# Sequence changes in an antibody Fv against phage protein GP46

Target, phage protein GP46 from Methyloversatilis (possibly one domain of it): MQPRIDPATGQYDGTRIGHLGNAVWLRIMTPLGSWWARPDVGSRLHELQRQKSLPRVASLAEQYARQALADLVSSGRAQSVAATATLNAGRLDLNVTVIDGTGRAWSYPFTQVLH

Starting design, VH and VL, each numbered sequentially along its own chain: VH: DVQLQESGPSLVKPSQTLSLTCSVTGDIDDRSLLSWIRKFPGNRLEYMGYVASERILYYNPSLKSRISITRDTSKNQYYLDLNSVTTEDTATYYCANGAFVYWGQGTLVTVSA VL: DIVLTQSPATLSVTPGNSVSLSCRASQSVSNALHWYQQKSHESPRLLIKFTNRLESGIPSRFSGSGSGTDFTLSINSVETEDFGMYFCQQSLQQPMTFGGGTKLEIK

The predicted pose of the binder on its target:
């Protein structure tokens, strides 16, 4: 099996899965506006803590995740991103799927995004 | 280089299941995804969905629960099952890689009684 | 679903002239808009990805521009091999969607 190189970073991915993995994590887990140097980076997921009983909370989480990741697509670092939220017994889990520029799929799970 | 080829029946009766195979030659791995796209009479294209693994798949909601896309990595084959077909499912069916650089030649499937 | 509306539906051109094809999205797709060519009895062929990135092996007479909701495919000095259908496609949001196509035909 040949080593894979992340085309967005040019880095060898045999020991580091994706510069995009770190970028996804940062965008999902950082509250939007909370990072002084980059107030444009982050998500609105923290706003859903007070709304977690609403029937549409999963769809809002998916929307907020897509919004947080949109610059990965616009910068050309990813071909597309998708987010799927699952509500199980008051726990919201989020799965982010990234299709990179070579057409390969990467999955990033986030458990208990909302308690 | 990657080569893709669709195969399966060209005629399917209404209410039956349309089953197609996409055979892939070339290097693929667990992260390679394959998409199914169909082109209706009148040149309208519809993205049907993709599969890369059991946990990395997507189905267009327009196909509701009728669609299943699976893979057999040992055979480098991908499968499309579309249940309960009607004449509105008559189309040319394509498989394509995740970057849409490599496409199969397409296979026309007619749904008729 | 994000609707992509292509115009005109048919465009007649004399070889050697230049043309522009329009694709408009019902909501912003950022730069995640791609262009395909499909000739009779052939599979779609990727021409341009991410608005303006020419795919390897595609002649430089093809170019793309736009952003957000309004996108253009330009063909400088159309050649006889360029006649066929042209589709735009967005990849920002699932389901990925295609435009209705523009037929480029000889005048």
């Amino acid at each position: 099996m040949q080593p894979r190189i992340d085309p967005a970073t040019g880095q060898y991915d045999g020991t580091r899965i994706g510069h995009l993995g770190n970028a996804v994590w940062l965008r999902i887990m950082t509250p939007l506006g909370s990072w002084w140097a980059r107030p444009d980076v982050g998500s609105r997921l923290h706003e859903l803590q007070r709304q977690k009983s609403l029937p549409r909370v999963a769809s809002l989480a998916e929307q907020y995740a897509r919004q947080a990741l949109a610059d990965l697509v616009s910068s050309g670092r990813a071909q597309s991103v998708a987010a799927t939220a699952t509500l199980n017994a008051g726990r919201l889990d989020l799965n982010v799927t990234v299709i990179d520029g070579t057409g390969r799929a990467w999955s990033y799970p986030f458990t208990q995004v909302l308690h | 280089d990657v080569q893709l080829q669709e195969s399966g029946p060209s005629l399917v009766k209404p209410s039956q299941t349309l089953s197609l195979t996409c055979s892939v030659t070339g290097d693929i791995d667990d992260r390679s995804l394959l998409s199914w796209i169909r082109k209706f009479p009148g040149n309208r294209l519809e993205y049907m969905g993709y599969v890369a693994s059991e946990r990395i798949l997507y189905y267009n909601p327009s196909l509701k629960s009728r669609i299943s896309i699976t893979r057999d990595t040992s055979k480098n084959q991908y499968y499309l099952d579309l249940n309960s077909v009607t004449t509105e499912d008559t189309a040319t069916y394509y498989c394509a890689n995740g970057a849409f650089v490599y496409w199969g030649q397409g296979t026309l499937v007619t749904v008729s009684a | 679903d994000i609707v992509l509306t292509q115009s005109p539906a048919t465009l007649s051109v004399t070889p050697g002239n230049s043309v522009s094809l329009s694709c408009r999205a019902s909501q912003s797709v950022s730069n995640a808009l791609h262009w395909y060519q499909q000739k009779s009895h052939e599979s779609p062929r990727l021409l341009i990805k991410f608005t303006n990135r020419l795919e390897s092996g595609i002649p430089s007479r093809f170019s793309g521009s736009g952003s957000g909701t309004d996108f253009t495919l330009s063909i400088n000095s159309v050649e006889t091999e360029d006649f066929g259908m042209y589709f735009c496609q967005q990849s920002l949001q699932q389901p990925m969607t295609f435009g209705g196509g523009t037929k480029l035909e000889i005048k």

The structures and the binding outcomes below are all computed; no affinity was measured for any of these designs.

## VH Ala99→Asn

The mutant carrying VH Ala99→Asn, in CDR-H3, was predicted to bind better than the starting design and became the parent. Ala99 had made only slight contact with Gln79, Gly101, Thr102 and Gly103 of the target. Asn99 lay firmly against Thr102 and Gly103, and its side chain hydrogen-bonded to the backbone of Gly101. The likely reason is that Asn offered a polar group that Ala lacks, beside a target loop with exposed backbone.

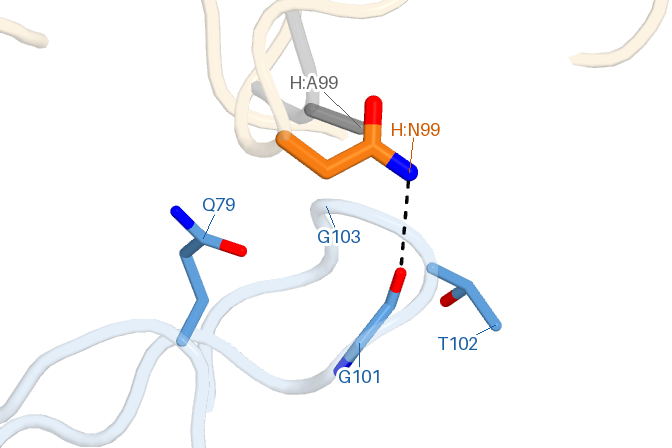
VH Ala99→Asn with target residues Gln79, Gly101, Thr102 and Gly103; the old side chain is gray, the new one orange and the target's residues blue. Each close-up shows one of several predicted models, with close polar atoms joined by dashes; the description keeps to bonds found in a majority of the models.

## VH Gly98→Ser / VL Gln94→Glu

Combining VH Gly98→Ser in CDR-H3 with VL Gln94→Glu in CDR-L3 gave a large predicted loss, and the parent was kept. In the parent, Gly98 lightly touched the target's Gln79, Ile99 and Gly103, while Gln94 grazed Ser80. The mutant could not be placed reliably on the target, so no new contacts can be read. Ser adds bulk where Gly had none, and Glu adds a negative charge; either might have been at fault, but the pair was not separated.

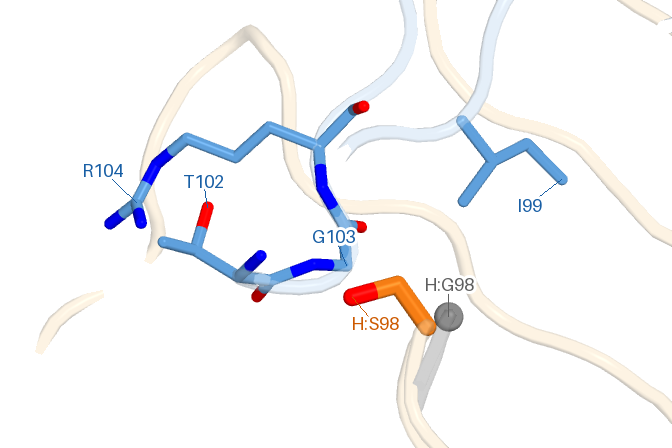
VH Gly98→Ser, laid onto the parent's pose, with target residues Ile99, Thr102, Gly103 and Arg104.

## VL Leu92→Met

With VL Leu92→Met, in CDR-L3, the mutant scored level with the parent, which was retained. Leu92 had rested against the target's Val73, and Met92 did the same. Both side chains are nonpolar and similar in size, which probably explains why the exchange made no difference.

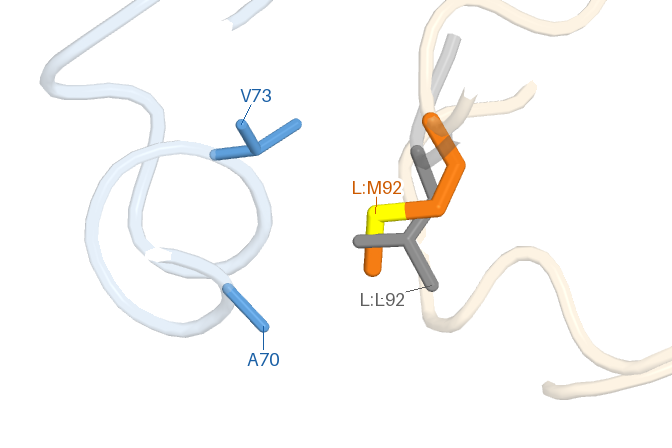
VL Leu92→Met with target residues Ala70 and Val73.

## VH Arg31→Trp

VH Arg31→Trp, in CDR-H1, was computed to be strongly unfavorable, and the parent stayed in place. Arg31 had covered Arg104 and Trp106 of the target and held Ala105 twice, through a backbone-to-backbone hydrogen bond and through one from its side chain to the Ala105 backbone. The mutant had no dependable modelled pose. Trp is bulky and uncharged, so it may not have fitted where the slimmer, charged Arg did.

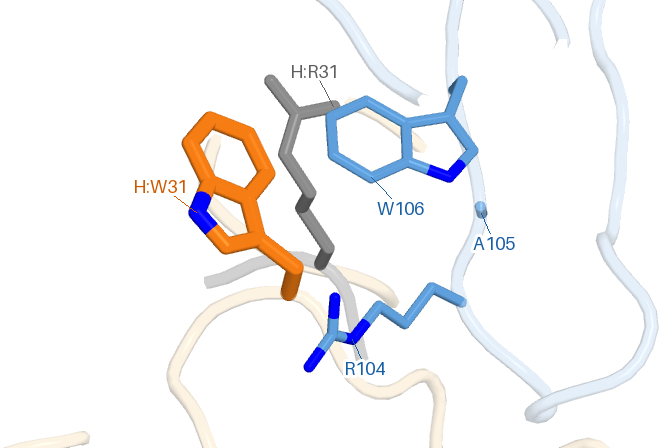
VH Arg31→Trp with target residues Arg104, Ala105 and Trp106.

## VH Val101→Lys / VL Phe50→Leu

The double mutant with VH Val101→Lys in CDR-H3 and VL Phe50→Leu in CDR-L2 scored above the parent and replaced it. The contacts do not explain this gain. Neither Val101 nor Lys101 held the target steadily. Phe50 had covered Val73 and Gly76 of the target, whereas Leu50 only brushed Val73, Ser74, Ser75 and Gly76. The hydrogen bond from the VL Ser91 side chain to the Gln79 backbone also disappeared. Which replacement helped remains unknown.

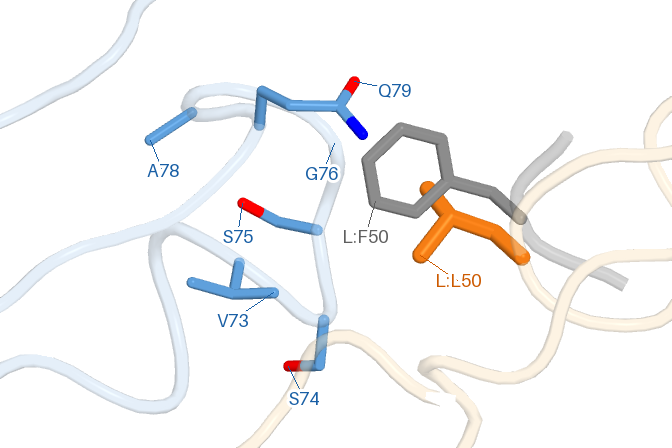
VL Phe50→Leu with target residues Val73, Ser74, Ser75, Gly76, Ala78 and Gln79.

## VH Ser32→Phe / VL Leu50→Phe / VL Met96→Leu

A predicted gain followed when VH Ser32→Phe in CDR-H1, VL Leu50→Phe in CDR-L2 and VL Met96→Leu in CDR-L3 were made together, and this mutant became the parent. Phe50, now restored, again covered the target's Val73 and Gly76, as expected for a larger nonpolar side chain. Phe32 only grazed Arg104, and Leu96 lost Met96's slight contact with Ser80.

Elsewhere, VL Ser91 regained its hydrogen bond to the Gln79 backbone, VL Leu92 lay against Val73, and VH Ile56 reached Trp106. VH Leu33 lost a backbone-to-backbone hydrogen bond with Gly103. The gain belongs to the set, not to any one replacement.

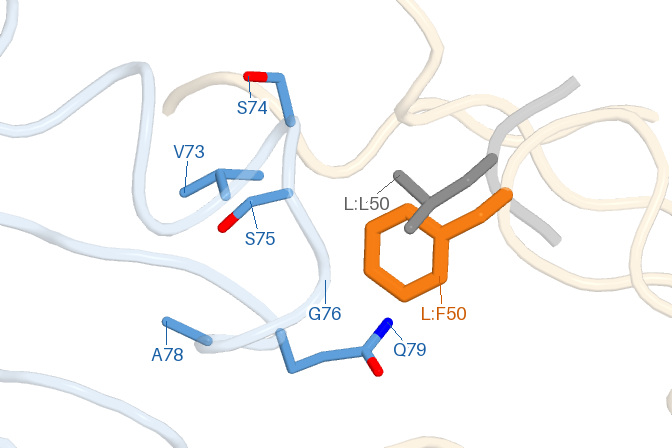
VL Leu50→Phe with target residues Val73, Ser74, Ser75, Gly76, Ala78 and Gln79.

## VH Arg31→Asn / VH Ile56→Asn

VH Arg31→Asn in CDR-H1 and VH Ile56→Asn in CDR-H2 together were predicted to bind worse, so the parent was unchanged. Asn31 kept all of Arg31's listed contacts with the target's Arg104, Ala105 and Trp106. The larger shift was at position 56: Ile56 had lain across Ala105, Trp106 and Ser107, while Asn56 moved to Thr97, with a hydrogen bond there. VH Asn99 also lost its packing with Thr102. Exchanging a nonpolar side chain for a smaller, polar one may have weakened this edge, although the two replacements were not tested apart.

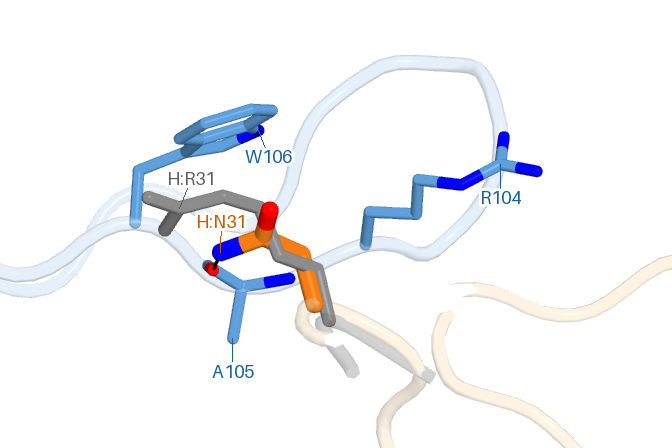
VH Arg31→Asn with target residues Arg104, Ala105 and Trp106.

## VL Ser30→Arg / VL Leu92→Met

The mutant with VL Ser30→Arg in CDR-L1 and VL Leu92→Met in CDR-L3 was computed to be favorable and was carried forward as the parent. Ser30 had only skimmed the target's Ser74; Arg30 lay against it properly. Met92 kept Leu92's contact with Val73 and added Ala70. Longer side chains probably allowed the wider coverage. Leu92→Met alone had made no difference in an earlier parent, which points toward Arg30 without proving its role.

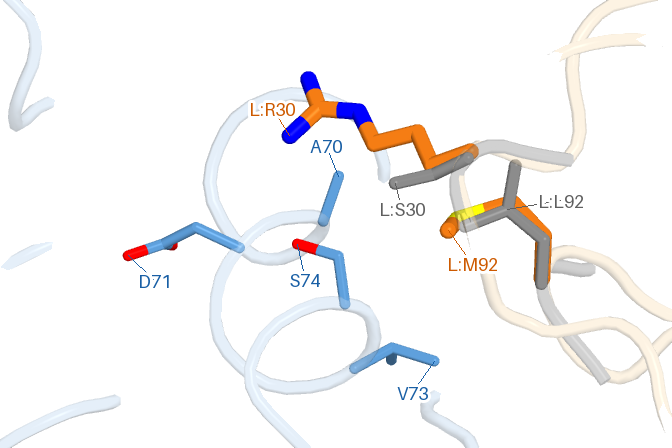
VL Leu92→Met and VL Ser30→Arg with target residues Ala70, Asp71, Val73 and Ser74.

## VH Ile56→Trp / VL Arg53→Asn

Pairing VH Ile56→Trp in CDR-H2 with VL Arg53→Asn in CDR-L2 brought a predicted loss, and the parent was retained. Trp56 gave up Ile56's contacts with the target's Ala105 and Trp106, kept Ser107, and spread to Asn95 and Pro109. Asn53 no longer made the hydrogen bond that the Arg53 side chain had formed with the Ser75 backbone, perhaps because Asn is shorter.

There were changes at a distance too. VH Arg31 gained packing and a hydrogen bond with Thr15 but came close to Arg16, a like charge, and VH Asn99 lost Thr102. The separate costs cannot be assigned.

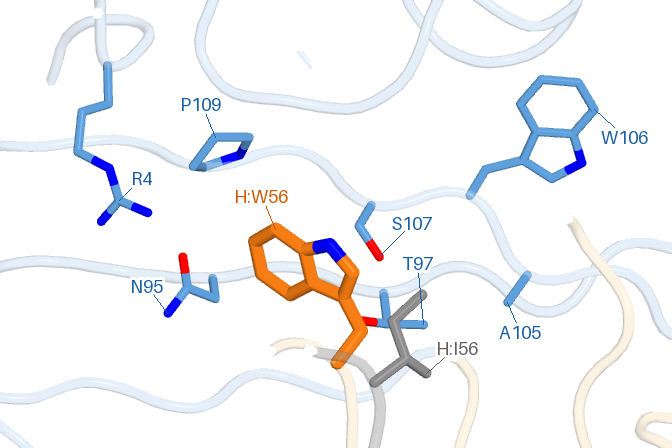
VH Ile56→Trp with target residues Arg4, Asn95, Thr97, Ala105, Trp106, Ser107 and Pro109.

## VL Glu55→Gln

VL Glu55→Gln, in CDR-L2, left the computed score essentially unchanged, and the parent was kept. Neither Glu55 nor Gln55 had a lasting contact with the target. The replacement removed a negative charge, but probably too far from GP46 for that to matter.

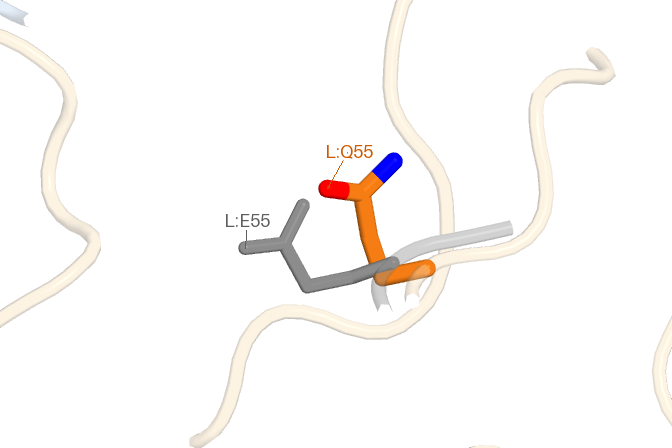
VL Glu55→Gln, with no target residue close enough to be drawn.

## VL Asn31→Gly

The mutant with VL Asn31→Gly, in CDR-L1, was predicted to bind about as well as the parent, which stayed in place. Asn31 had packed against the target's Ser74 and hydrogen-bonded through its side chain to that residue's backbone. Gly31 kept neither contact, and VL Phe50 lost its packing with Val73. The contacts alone would have suggested a loss, so they do not explain the level score.

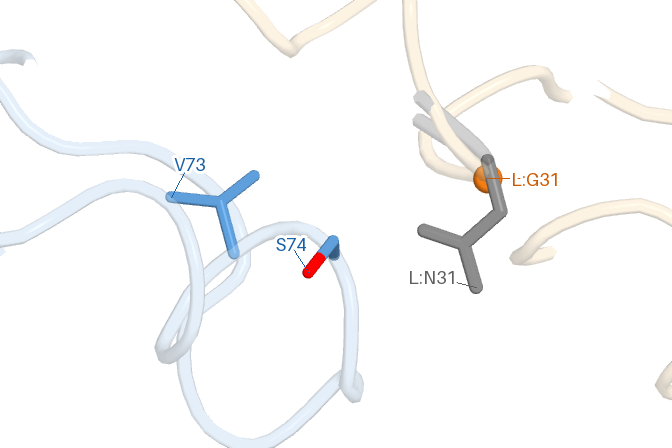
VL Asn31→Gly with target residues Val73 and Ser74.

## VH Arg31→Ile / VH Ile56→Tyr / VL Asn31→Gln

VH Arg31→Ile in CDR-H1, VH Ile56→Tyr in CDR-H2 and VL Asn31→Gln in CDR-L1 scored far below the parent as a set and were not carried forward. In the parent, VH Arg31 covered the target's Arg104 and Trp106 and bonded backbone to backbone with Ala105; Ile56 lay across Ala105, Trp106 and Ser107; VL Asn31 held Ser74. The mutant gave no trustworthy pose in which to see what replaced these contacts. Ile31 removed both charge and polarity from CDR-H1, a possible contributor, but the three effects remain entangled.

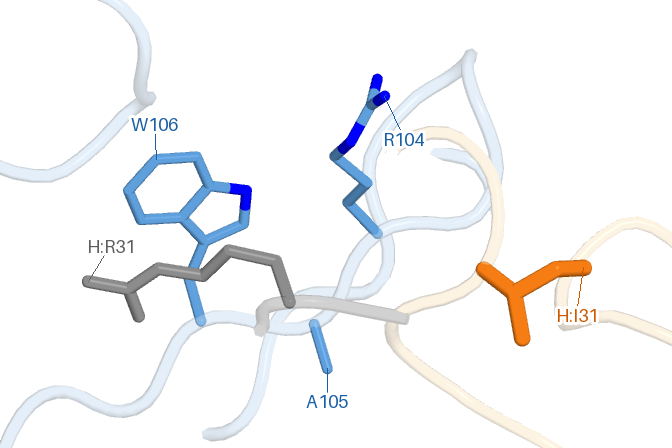
VH Arg31→Ile, laid onto the parent's pose, with target residues Arg104, Ala105 and Trp106.

## VL Asn31→Asp / VL Phe50→Trp

A large predicted loss came with VL Asn31→Asp in CDR-L1 and VL Phe50→Trp in CDR-L2, and the parent was kept. Trp50 held Phe50's contacts with the target's Val73 and Gly76 and extended to Ala78 and Gln79. Asp31 merely grazed Ser74, without Asn31's hydrogen bond. VH Arg31 also came close to Arg104, a like charge.

Because Gly at VL position 31 had been tolerated, the missing hydrogen bond alone seems an unlikely cause. The new negative charge and the bulk of Trp remain candidates.

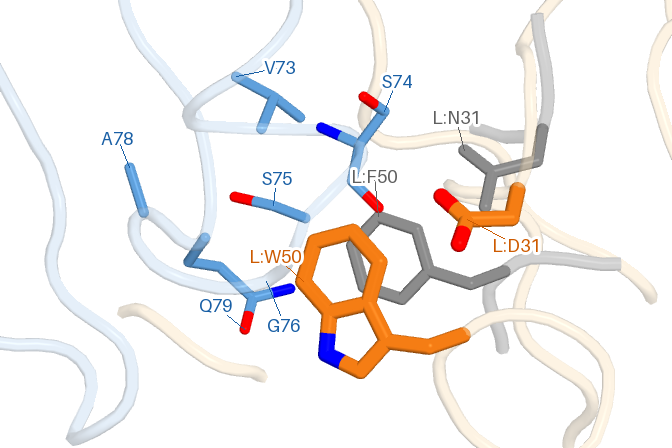
VL Phe50→Trp and VL Asn31→Asp with target residues Val73, Ser74, Ser75, Gly76, Ala78 and Gln79.

## VL Asn31→Gly / VL Thr51→Ala

With VL Asn31→Gly in CDR-L1 and VL Thr51→Ala in CDR-L2, the mutant was computed to be neither better nor worse, and the parent remained. Gly31 kept just a light touch on the target's Ser74, and VL Phe50 again lost Val73. Neither Thr51 nor Ala51 held the target steadily, which fits the absence of any visible effect from that replacement.

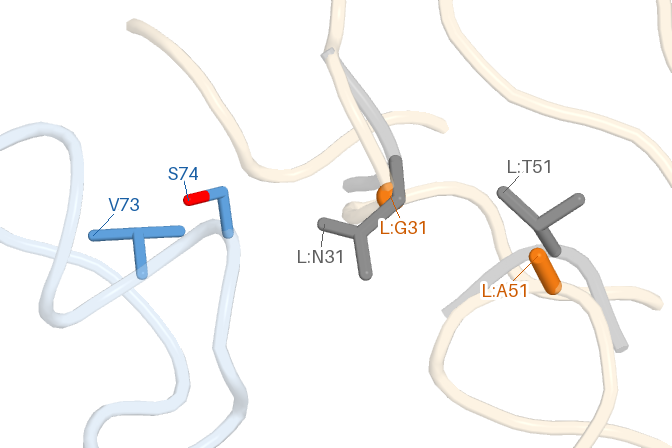
VL Asn31→Gly and VL Thr51→Ala with target residues Val73 and Ser74.

## VH Ala52→Phe / VL Gln94→Met

VH Ala52→Phe in CDR-H2 and VL Gln94→Met in CDR-L3 together produced a predicted gain, and the mutant became the parent. Ala52 had only touched the target's Ala105, whereas Phe52 lay firmly against it. Met94 likewise turned Gln94's slight contact with Ala82 into packing. Larger nonpolar surfaces facing Ala residues are a plausible source of the gain, though its division between the chains is unknown.

Around them, VL His34 gained a hydrogen bond with Gln79 and VL Phe50 reached the same residue. VH Ile56 exchanged Ala105 and Trp106 for Thr97.

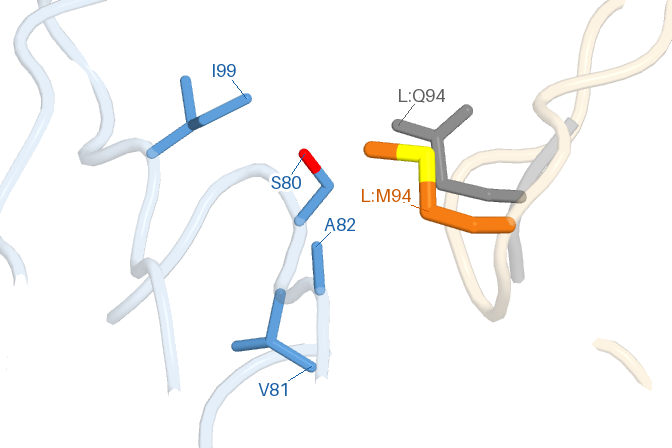
VL Gln94→Met with target residues Ser80, Val81, Ala82 and Ile99.

## VH Arg31→His / VL Phe50→Gly

The mutant combining VH Arg31→His in CDR-H1 with VL Phe50→Gly in CDR-L2 scored below the parent and was not adopted. His31 kept Arg31's contacts with the target's Arg104, Ala105 and Trp106 and added a side-chain hydrogen bond to the Ala105 backbone. Gly50, by contrast, lost Phe50's packing with Val73, Gly76 and Gln79, and VH Tyr50 lost Ile99. The missing aromatic side chain probably contributed, but a cost from His31 cannot be excluded.

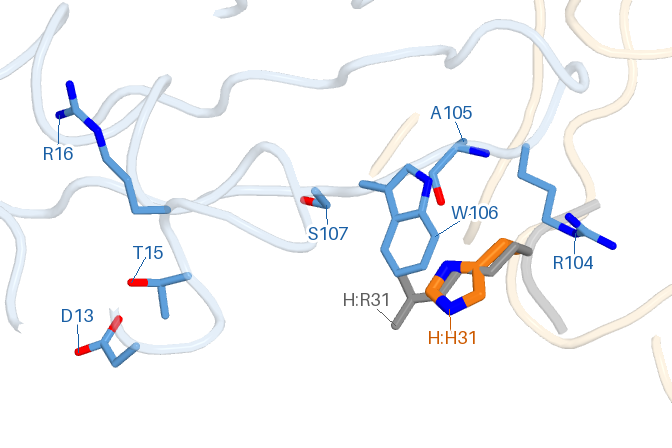
VH Arg31→His with target residues Asp13, Thr15, Arg16, Arg104, Ala105, Trp106 and Ser107.

## Best design overall

The best design was the mutant that introduced VH Ala52→Phe / VL Gln94→Met. Relative to the starting design it carried Phe32, Phe52, Asn99 and Lys101 in VH, and Arg30, Met92, Met94 and Leu96 in VL. It was predicted to bind far better than the start, with a confidently modelled interface.

Best design, VH and VL: VH: DVQLQESGPSLVKPSQTLSLTCSVTGDIDDRFLLSWIRKFPGNRLEYMGYVFSERILYYNPSLKSRISITRDTSKNQYYLDLNSVTTEDTATYYCANGNFKYWGQGTLVTVSA VL: DIVLTQSPATLSVTPGNSVSLSCRASQSVRNALHWYQQKSHESPRLLIKFTNRLESGIPSRFSGSGSGTDFTLSINSVETEDFGMYFCQQSMQMPLTFGGGTKLEIK

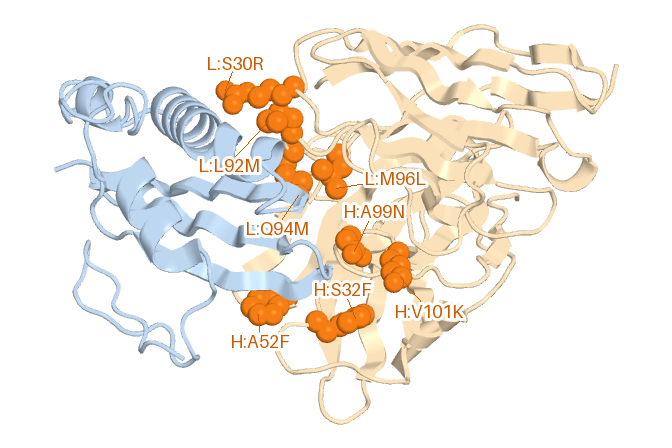
The whole final complex, with the target pale blue, the binder pale orange, and the side chains that differ from the start shown as orange spheres.

## What this target wants from a binder

The predictions favored a polar side chain at VH position 99: Asn, tested alone, reached the backbone of the target's Gly101. They also favored keeping Arg at VH position 31, beside Arg104, Ala105 and Trp106. Trp alone was strongly unfavorable there, and Asn, His and Ile appeared only in losing combinations. Since Asn and His preserved the local contacts, contact counts were a poor guide at this position.

Nonpolar side chains suited much of the remaining surface. Ile at VH position 56 outlasted Asn, Trp and Tyr, each tried in company. Phe at VH position 52 and Met at VL position 94 arrived together in a gain, facing Ala105 and Ala82. At VL position 92, Leu and Met both served against Val73. Phe at VL position 50 covered Val73 and Gly76; Trp and Gly there belonged to losing pairs, yet Leu had been part of a gain, so the preference for Phe is tentative.

On the light-chain side, Arg30 against Ser74 and Arg53 bonded to the Ser75 backbone both appeared worth keeping, though neither was isolated. VL position 31 tolerated Gly, while Asp and Gln occurred only in combinations with large losses. VL positions 51 and 55 appeared free to vary within the changes tried. The gains that included VH Phe32, VH Lys101 and VL Leu96 could not be traced to contacts by those residues.

The predictions advised most caution over bulk at VH position 31, over adding Ser at VH position 98 together with Glu at VL position 94, and over pairing Asp at VL position 31 with Trp at VL position 50.